# Designing a nanobody against the toxin RelE

The target is the bacterial addiction module toxin RelE.

Target sequence: MHIITRKRLEDFAQAHPDARVSLQHWFTIVRKSDYTSFVELRRTFPSADQVGQFTVFNIGGNKFRLIAAIHYNRKKLYIRHILTHTEYDRGTWRT

Starting nanobody, numbered sequentially along the chain: QVQLQESGGGLVQPGGSLRLSCAASGFTFPSIYDYWVRQAPEKGLEWVSTINVASGTTYYADSVKGRFTVSRDNAKNTLYLQMNSLKPEDAAQYYCAKEVRVSPHTTKEYRGQGTQVTVSS

Computed backbone of the complex, before any changes:
């Protein structure tokens, strides 16, 4: 999958150094994979959820959430948000 | 009561090899990922290598690719890191970690206490 953009990962890891390892891990896996569907993606990320048009990943166990729009036919993943689990639970990312 | 115990660290010369082990016990569910991270003095944690437990697919940081090999013995529930062609910059405390699904919607990360790798001429 082509990930758009790496800068959002870097910015979040700078603000949250404890996320750096888990984001590097996530990036390497996703970049080396070509998922054709959410069902296939869940085989790699069993805790991923579909929320409306978005896919939500657990990062660093339950500490962080990465929210992405995935275009499976074009093999592209757009990072929309990276949040702490507390920020995610507040739901403000929906507005 | 889950436990992760690393072993196999030590002092090695540049270009040498070490094999790290991580014994896991007390886990009710299989992990999704097993991985190695390392921390040098006064540095942050660096991700090193990952294995997908179900598929056996392996992943490496660019800094160790071609020199390190991650593997598992599923019968022993043991994670390994074979480190070849060791460099001074590989010296660090090495930790094994597991990402485990603890409910249908929740994962948890477990990390061991680490084992020290020292590379000196």
């Amino acid at each position: 999958m082509h990930i758009i953009t790496r800068k959002r990962l870097e910015d979040f890891a700078q603000a949250h150094p404890d996320a750096r390892v888990s984001l590097q891990h996530w990036f390497t896996i996703v970049r080396k994979s070509d998922y054709t569907s959410f069902v296939e993606l869940r085989r790699t990320f069993p805790s991923a959820d579909q929320v409306g048009q978005f896919t939500v990943f657990n990062i660093g166990g339950n500490k962080f959430r990465l929210i992405a729009a995935i275009h499976y036919n074009r093999k592209k993943l757009y990072i929309r948000h990276i949040l702490t689990h507390t920020e995610y639970d507040r739901g403000t990312w929906r507005t | 009561q889950v436990q992760l115990q690393e072993s196999g660290g030590g002092l090695v010369q540049p270009g040498g090899s070490l094999r790290l082990s991580c014994a896991a016990s007390g886990f009710t569910f299989p992990s999704i990922y097993d991985y190695w991270v390392r921390q040098a003095p006064e540095k942050g944690l660096e991700w090193v290598s990952t294995i997908n437990v179900a598929s056996g697919t392996t992943y490496y940081a660019d800094s160790v690719k071609g020199r390190f090999t991650v593997s598992r013995d599923n019968a022993k529930n043991t994670l390994y890191l074979q480190m070849n062609s060791l460099k001074p910059e590989d010296a660090a405390q090495y930790y094994c970690a597991k990402e485990v699904r603890v409910s249908p919607h929740t994962t948890k990360e477990y990390r061991g206490q680490g084992t020290q790798v020292t590379v000196s001429s």

Every structure and binding outcome here is a computed prediction, not a measurement.

## 1. K108->P

Would K108->P in the nanobody disrupt binding to the target?

Prediction: Yes, modelled binding is weakened. K108, in the CDR3 loop, only grazes RelE's G61, yet the proline candidate cannot be placed reliably. Proline may restrict the shape the loop needs.

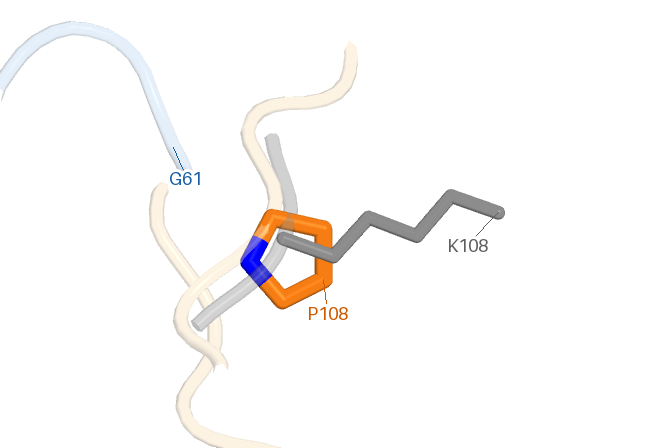
K108->P beside RelE's G61, with the old side chain in gray, the new in orange and the target in blue. These views use one predicted model apiece and draw its polar contacts as dashes; some don't hold up in repeat predictions, and the text doesn't count them.

## 2. Y33->V

Does Y33->V leave binding unchanged?

Prediction: No, computed binding goes down sharply. In CDR1, Y33 rests against RelE's H25 and I29 and hydrogen-bonds to its T44 backbone. Valine, probably too short to span these residues, leaves the complex uncertain.

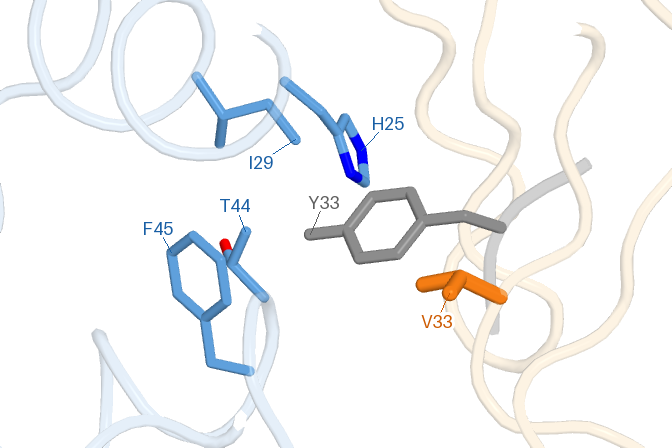
Y33->V with RelE's H25, I29, T44 and F45.

## 3. Y59->V

Does Y59->V improve affinity for the target?

Prediction: No, predicted affinity drops steeply. Y59 in CDR2 lies against RelE's I29, and valine yields no dependable binding arrangement. A small hydrophobic group apparently cannot replace the ring.

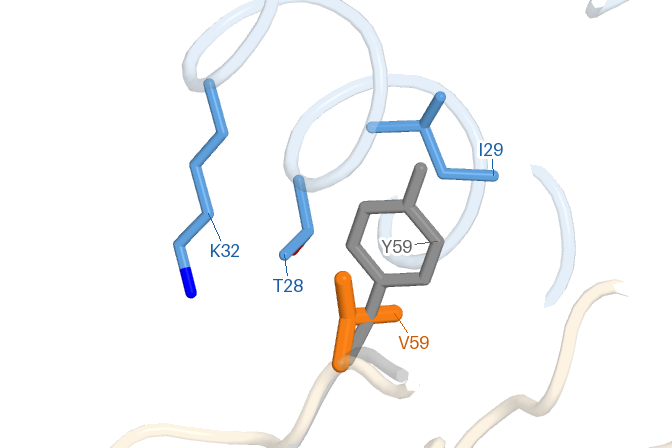
Y59->V with RelE's T28, I29 and K32.

## 4. T50->D

After T50->D, does the nanobody attach better?

Prediction: No, it is expected to attach far less well. T50 in CDR2 touches and hydrogen-bonds to RelE's H25. With aspartate no clear complex emerges, perhaps because burying a charge here is costly.

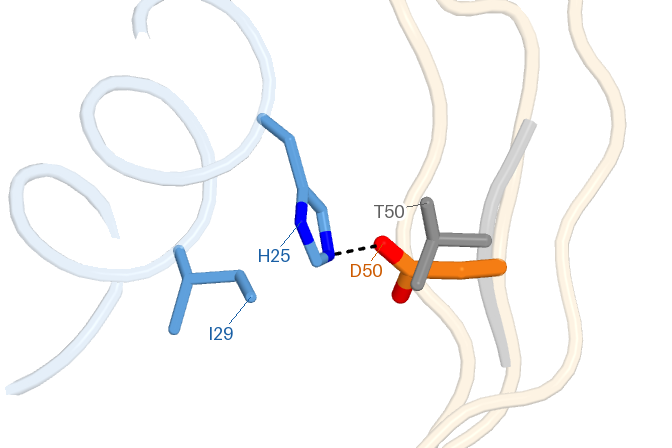
T50->D with RelE's H25 and I29.

## 5. Y33->E

Any binding penalty from Y33->E?

Prediction: Yes, a computed penalty, and the nanobody's placement becomes uncertain. Like valine, glutamate lacks the ring and hydroxyl that presumably let tyrosine bridge RelE's H25, I29 and T44.

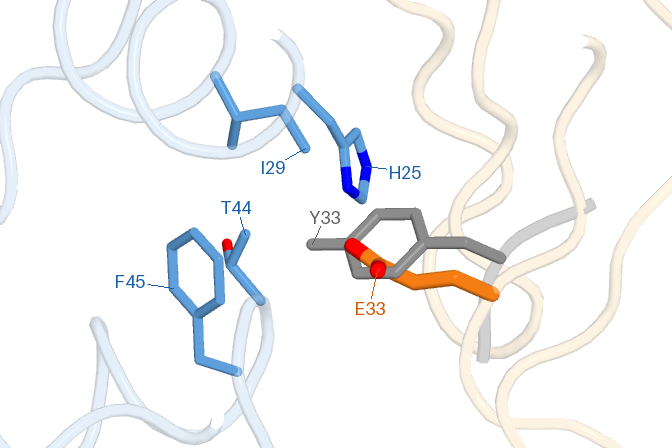
Y33->E with RelE's H25, I29, T44 and F45.

## 6. E109->T

Does E109->T make the association less stable?

Prediction: Yes, the modelled association becomes less stable. E109 in CDR3 only brushes RelE's S22 and G61, but threonine gives no reliable complex. Such faint contacts do not explain the loss.

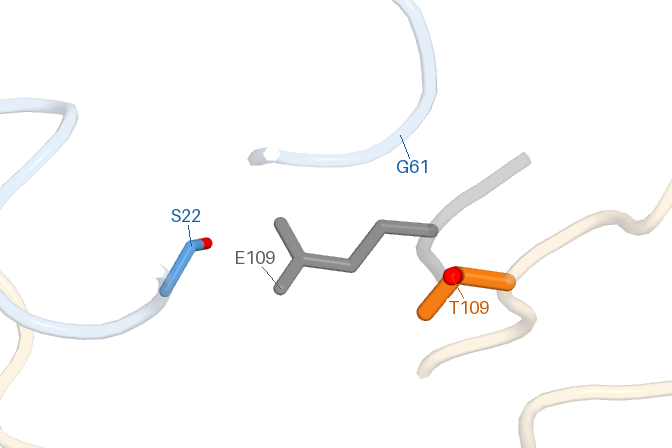
E109->T with RelE's S22 and G61.

## 7. P104->K

Would P104->K disrupt binding?

Prediction: No, it enhances predicted binding. In CDR3, proline skims RelE's R42, while lysine skims its P46 and S47. The neighbouring nanobody residue H105 gains hydrogen bonds to the target backbone at S47 and A48, suggesting that removing proline lets the loop settle better. This candidate becomes the working design.

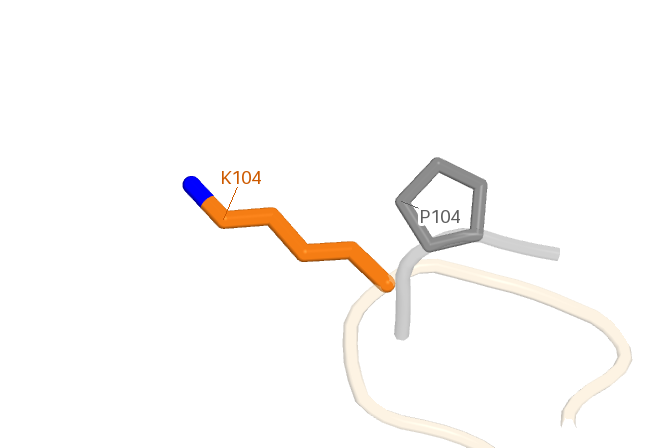
P104->K, with no target residue close enough to be drawn.

## 8. N52->H

Does N52->H leave binding unchanged?

Prediction: No, computed binding goes up. N52 in CDR2 hardly reaches RelE's R43 and T44. Histidine hydrogen-bonds to both backbones and leans on T44, so its larger polar ring seems to suit this helix end. The nanobody's Y59 also gains contact with target K32. The working design keeps this substitution.

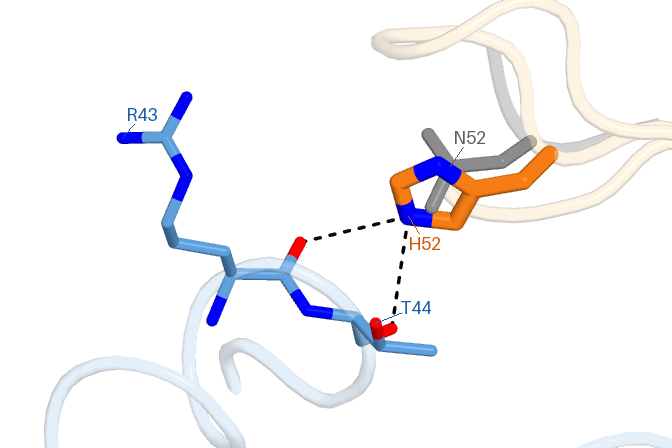
N52->H with RelE's R43 and T44.

## 9. K104->R

Does K104->R improve affinity?

Prediction: No, predicted affinity is about steady. Both positively charged side chains make only glancing contact with RelE's P46 and S47, which may explain the tie. Lysine stays.

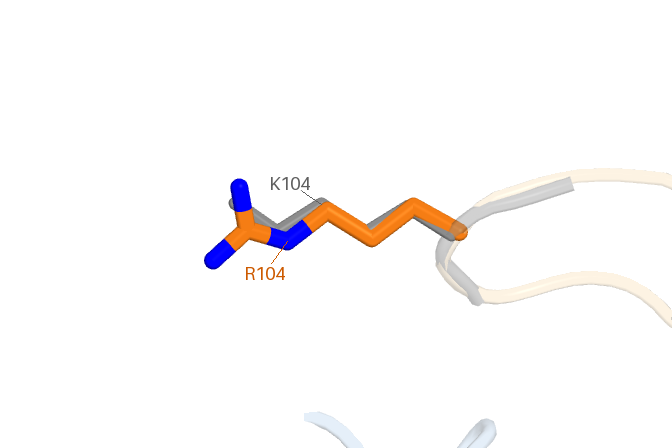
K104->R, with no target residue close enough to be drawn.

## 10. I32->F

After I32->F, does the nanobody attach better?

Prediction: No, it is expected to attach much less well. Either CDR1 residue sits against RelE's P46. With phenylalanine, the nanobody's Y33 gains packing against target T44, but its H52 loses both packing and a hydrogen bond there, and its H105 loses the bond to target A48. The extra bulk probably shifts the surrounding loops.

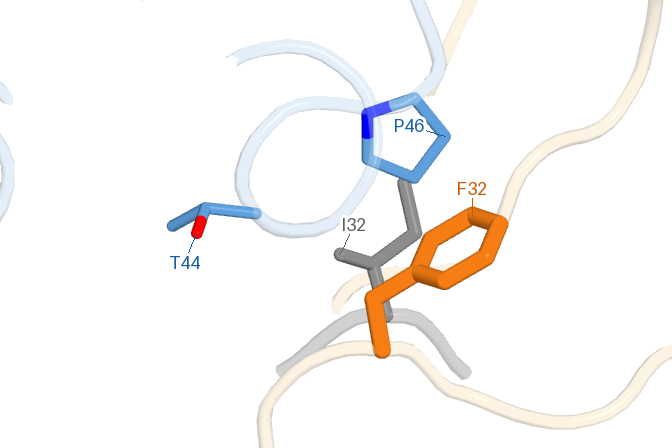
I32->F with RelE's T44 and P46.

## 11. Y59->F

Any binding penalty from Y59->F?

Prediction: Yes, a modelled penalty. In the working design, Y59 meets RelE's T28, I29 and K32, and phenylalanine does the same. The missing hydroxyl seems to matter, although the contacts do not show why.

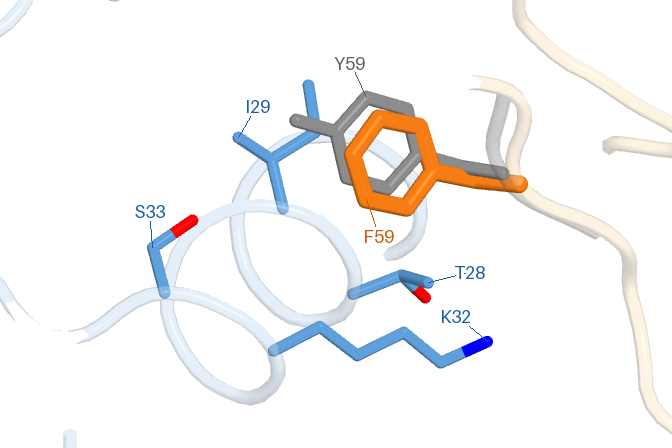
Y59->F with RelE's T28, I29, K32 and S33.

## 12. Y59->M

Does Y59->M make the association less stable?

Prediction: Yes, the computed association becomes far less stable. Methionine keeps contact with RelE's I29 but loses T28 and K32. A narrow, flexible chain likely covers this helix less well than a flat ring.

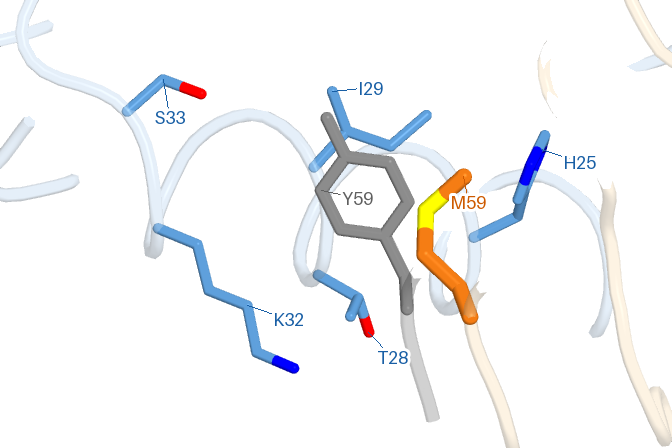
Y59->M with RelE's H25, T28, I29, K32 and S33.

## 13. Y35->L

Would Y35->L disrupt binding?

Prediction: No, it enhances modelled binding. Y35 in CDR1 has no consistent target contact, whereas leucine nestles against RelE's H25. The smaller hydrophobic side chain appears to fit better, even though the nanobody's Y59 loses contact with target K32. Leucine joins the working design.

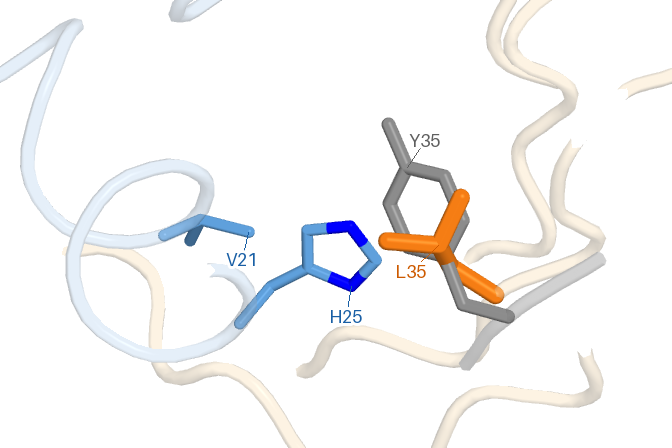
Y35->L with RelE's V21 and H25.

## 14. K104->R

With L35 now in the nanobody, does K104->R leave binding unchanged?

Prediction: Yes, predicted binding is essentially unchanged. Like lysine, arginine only brushes RelE's P46 and S47. The nanobody's Y33 loses contact with target I29, at no evident cost. Lysine stays again.

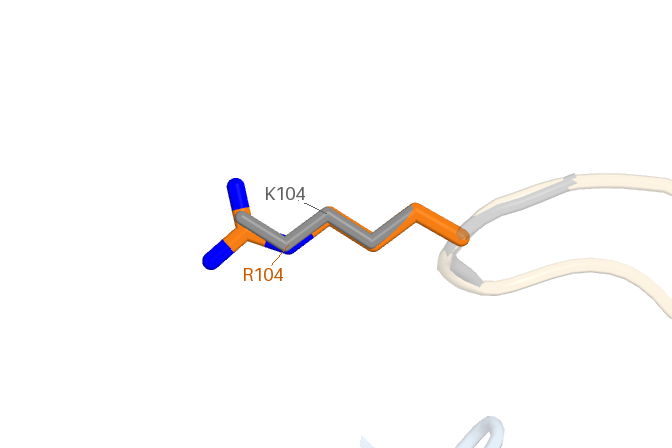
K104->R, with no target residue near enough to appear.

## 15. T107->I

Does T107->I improve affinity?

Prediction: No, computed affinity drops sharply. T107 in CDR3 lies against RelE's N58 and G61, hydrogen-bonds to the G61 backbone, and pairs its own backbone with that of target N62. Isoleucine keeps the packing and adds target S47, but loses these bonds. The nanobody's H105 also loses hydrogen bonds to RelE's S47, A48 and D49. Hydrophobic contact seems a poor exchange for this polar network.

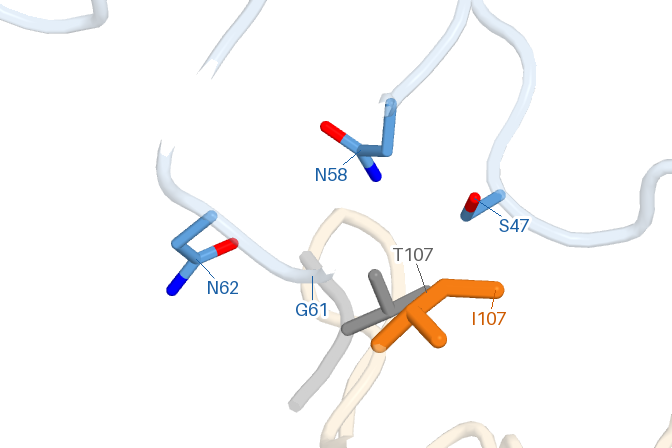
T107->I with RelE's S47, N58, G61 and N62.

## 16. T107->P

After T107->P, does the nanobody attach better?

Prediction: No, it is expected to attach less well. Proline also meets RelE's S47, N58 and G61, but it has neither a hydroxyl nor a backbone NH, and the bonds to target G61 and N62 disappear. The nanobody's H105 keeps its bonds, perhaps explaining why the loss is milder than with isoleucine.

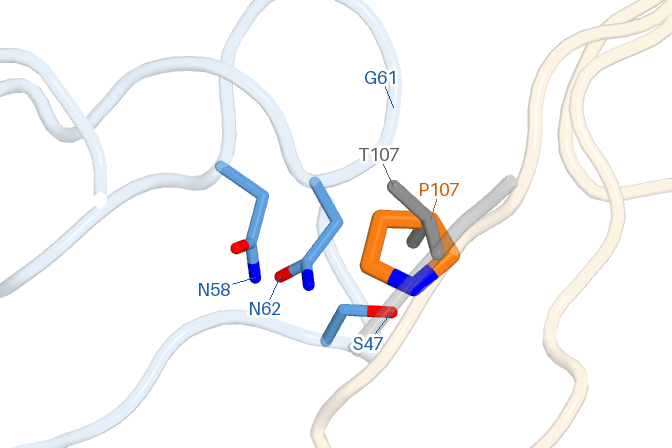
T107->P with RelE's S47, N58, G61 and N62.

## 17. Y59->H

Any binding penalty from Y59->H?

Prediction: Yes, a large predicted penalty. Histidine touches RelE's I29 just as tyrosine does, and the nanobody's L45 gains contact with target V21. The contacts do not account for the drop, though a smaller, more polar ring may be a poorer partner for isoleucine.

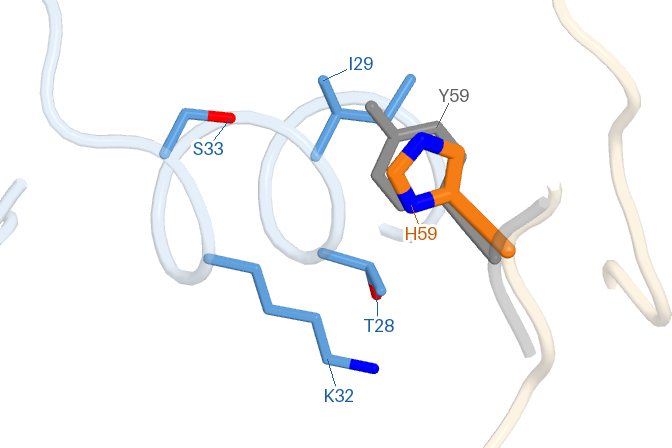
Y59->H with RelE's T28, I29, K32 and S33.

## The final design

The best design carries P104->K + N52->H + Y35->L. It is predicted to bind far better than the starting nanobody, with a confidently modelled interface.

Final sequence: QVQLQESGGGLVQPGGSLRLSCAASGFTFPSIYDLWVRQAPEKGLEWVSTIHVASGTTYYADSVKGRFTVSRDNAKNTLYLQMNSLKPEDAAQYYCAKEVRVSKHTTKEYRGQGTQVTVSS

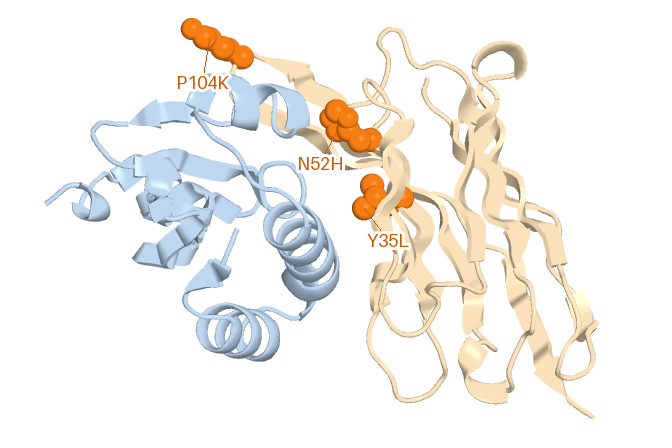
The final complex, with RelE in pale blue, the nanobody in pale orange and the substituted side chains as orange spheres.

## What RelE wants from a binder

Along RelE's helical face at V21, H25, T28 and I29, the predictions favor aromatic and hydrophobic cover. The nanobody supplies it with tyrosines at 33 and 59, leucine at 35, and the untested framework residues V37 and W47, while its small, neutral T50 hydrogen-bonds to target H25.

Elsewhere they favor hydrogen bonds, mostly to the target's backbone. The nanobody's H52 engages RelE's R43 and T44, its H105 engages S47, A48, D49 and N58, and its T107 engages G61 and N62. Lysine and arginine serve about equally at nanobody position 104.

On the nanobody, the predictions argue against replacing Y33 or Y59, a bulky ring at 32, aspartate at 50, isoleucine at 107, threonine at 109, and proline at 104, 107 or 108.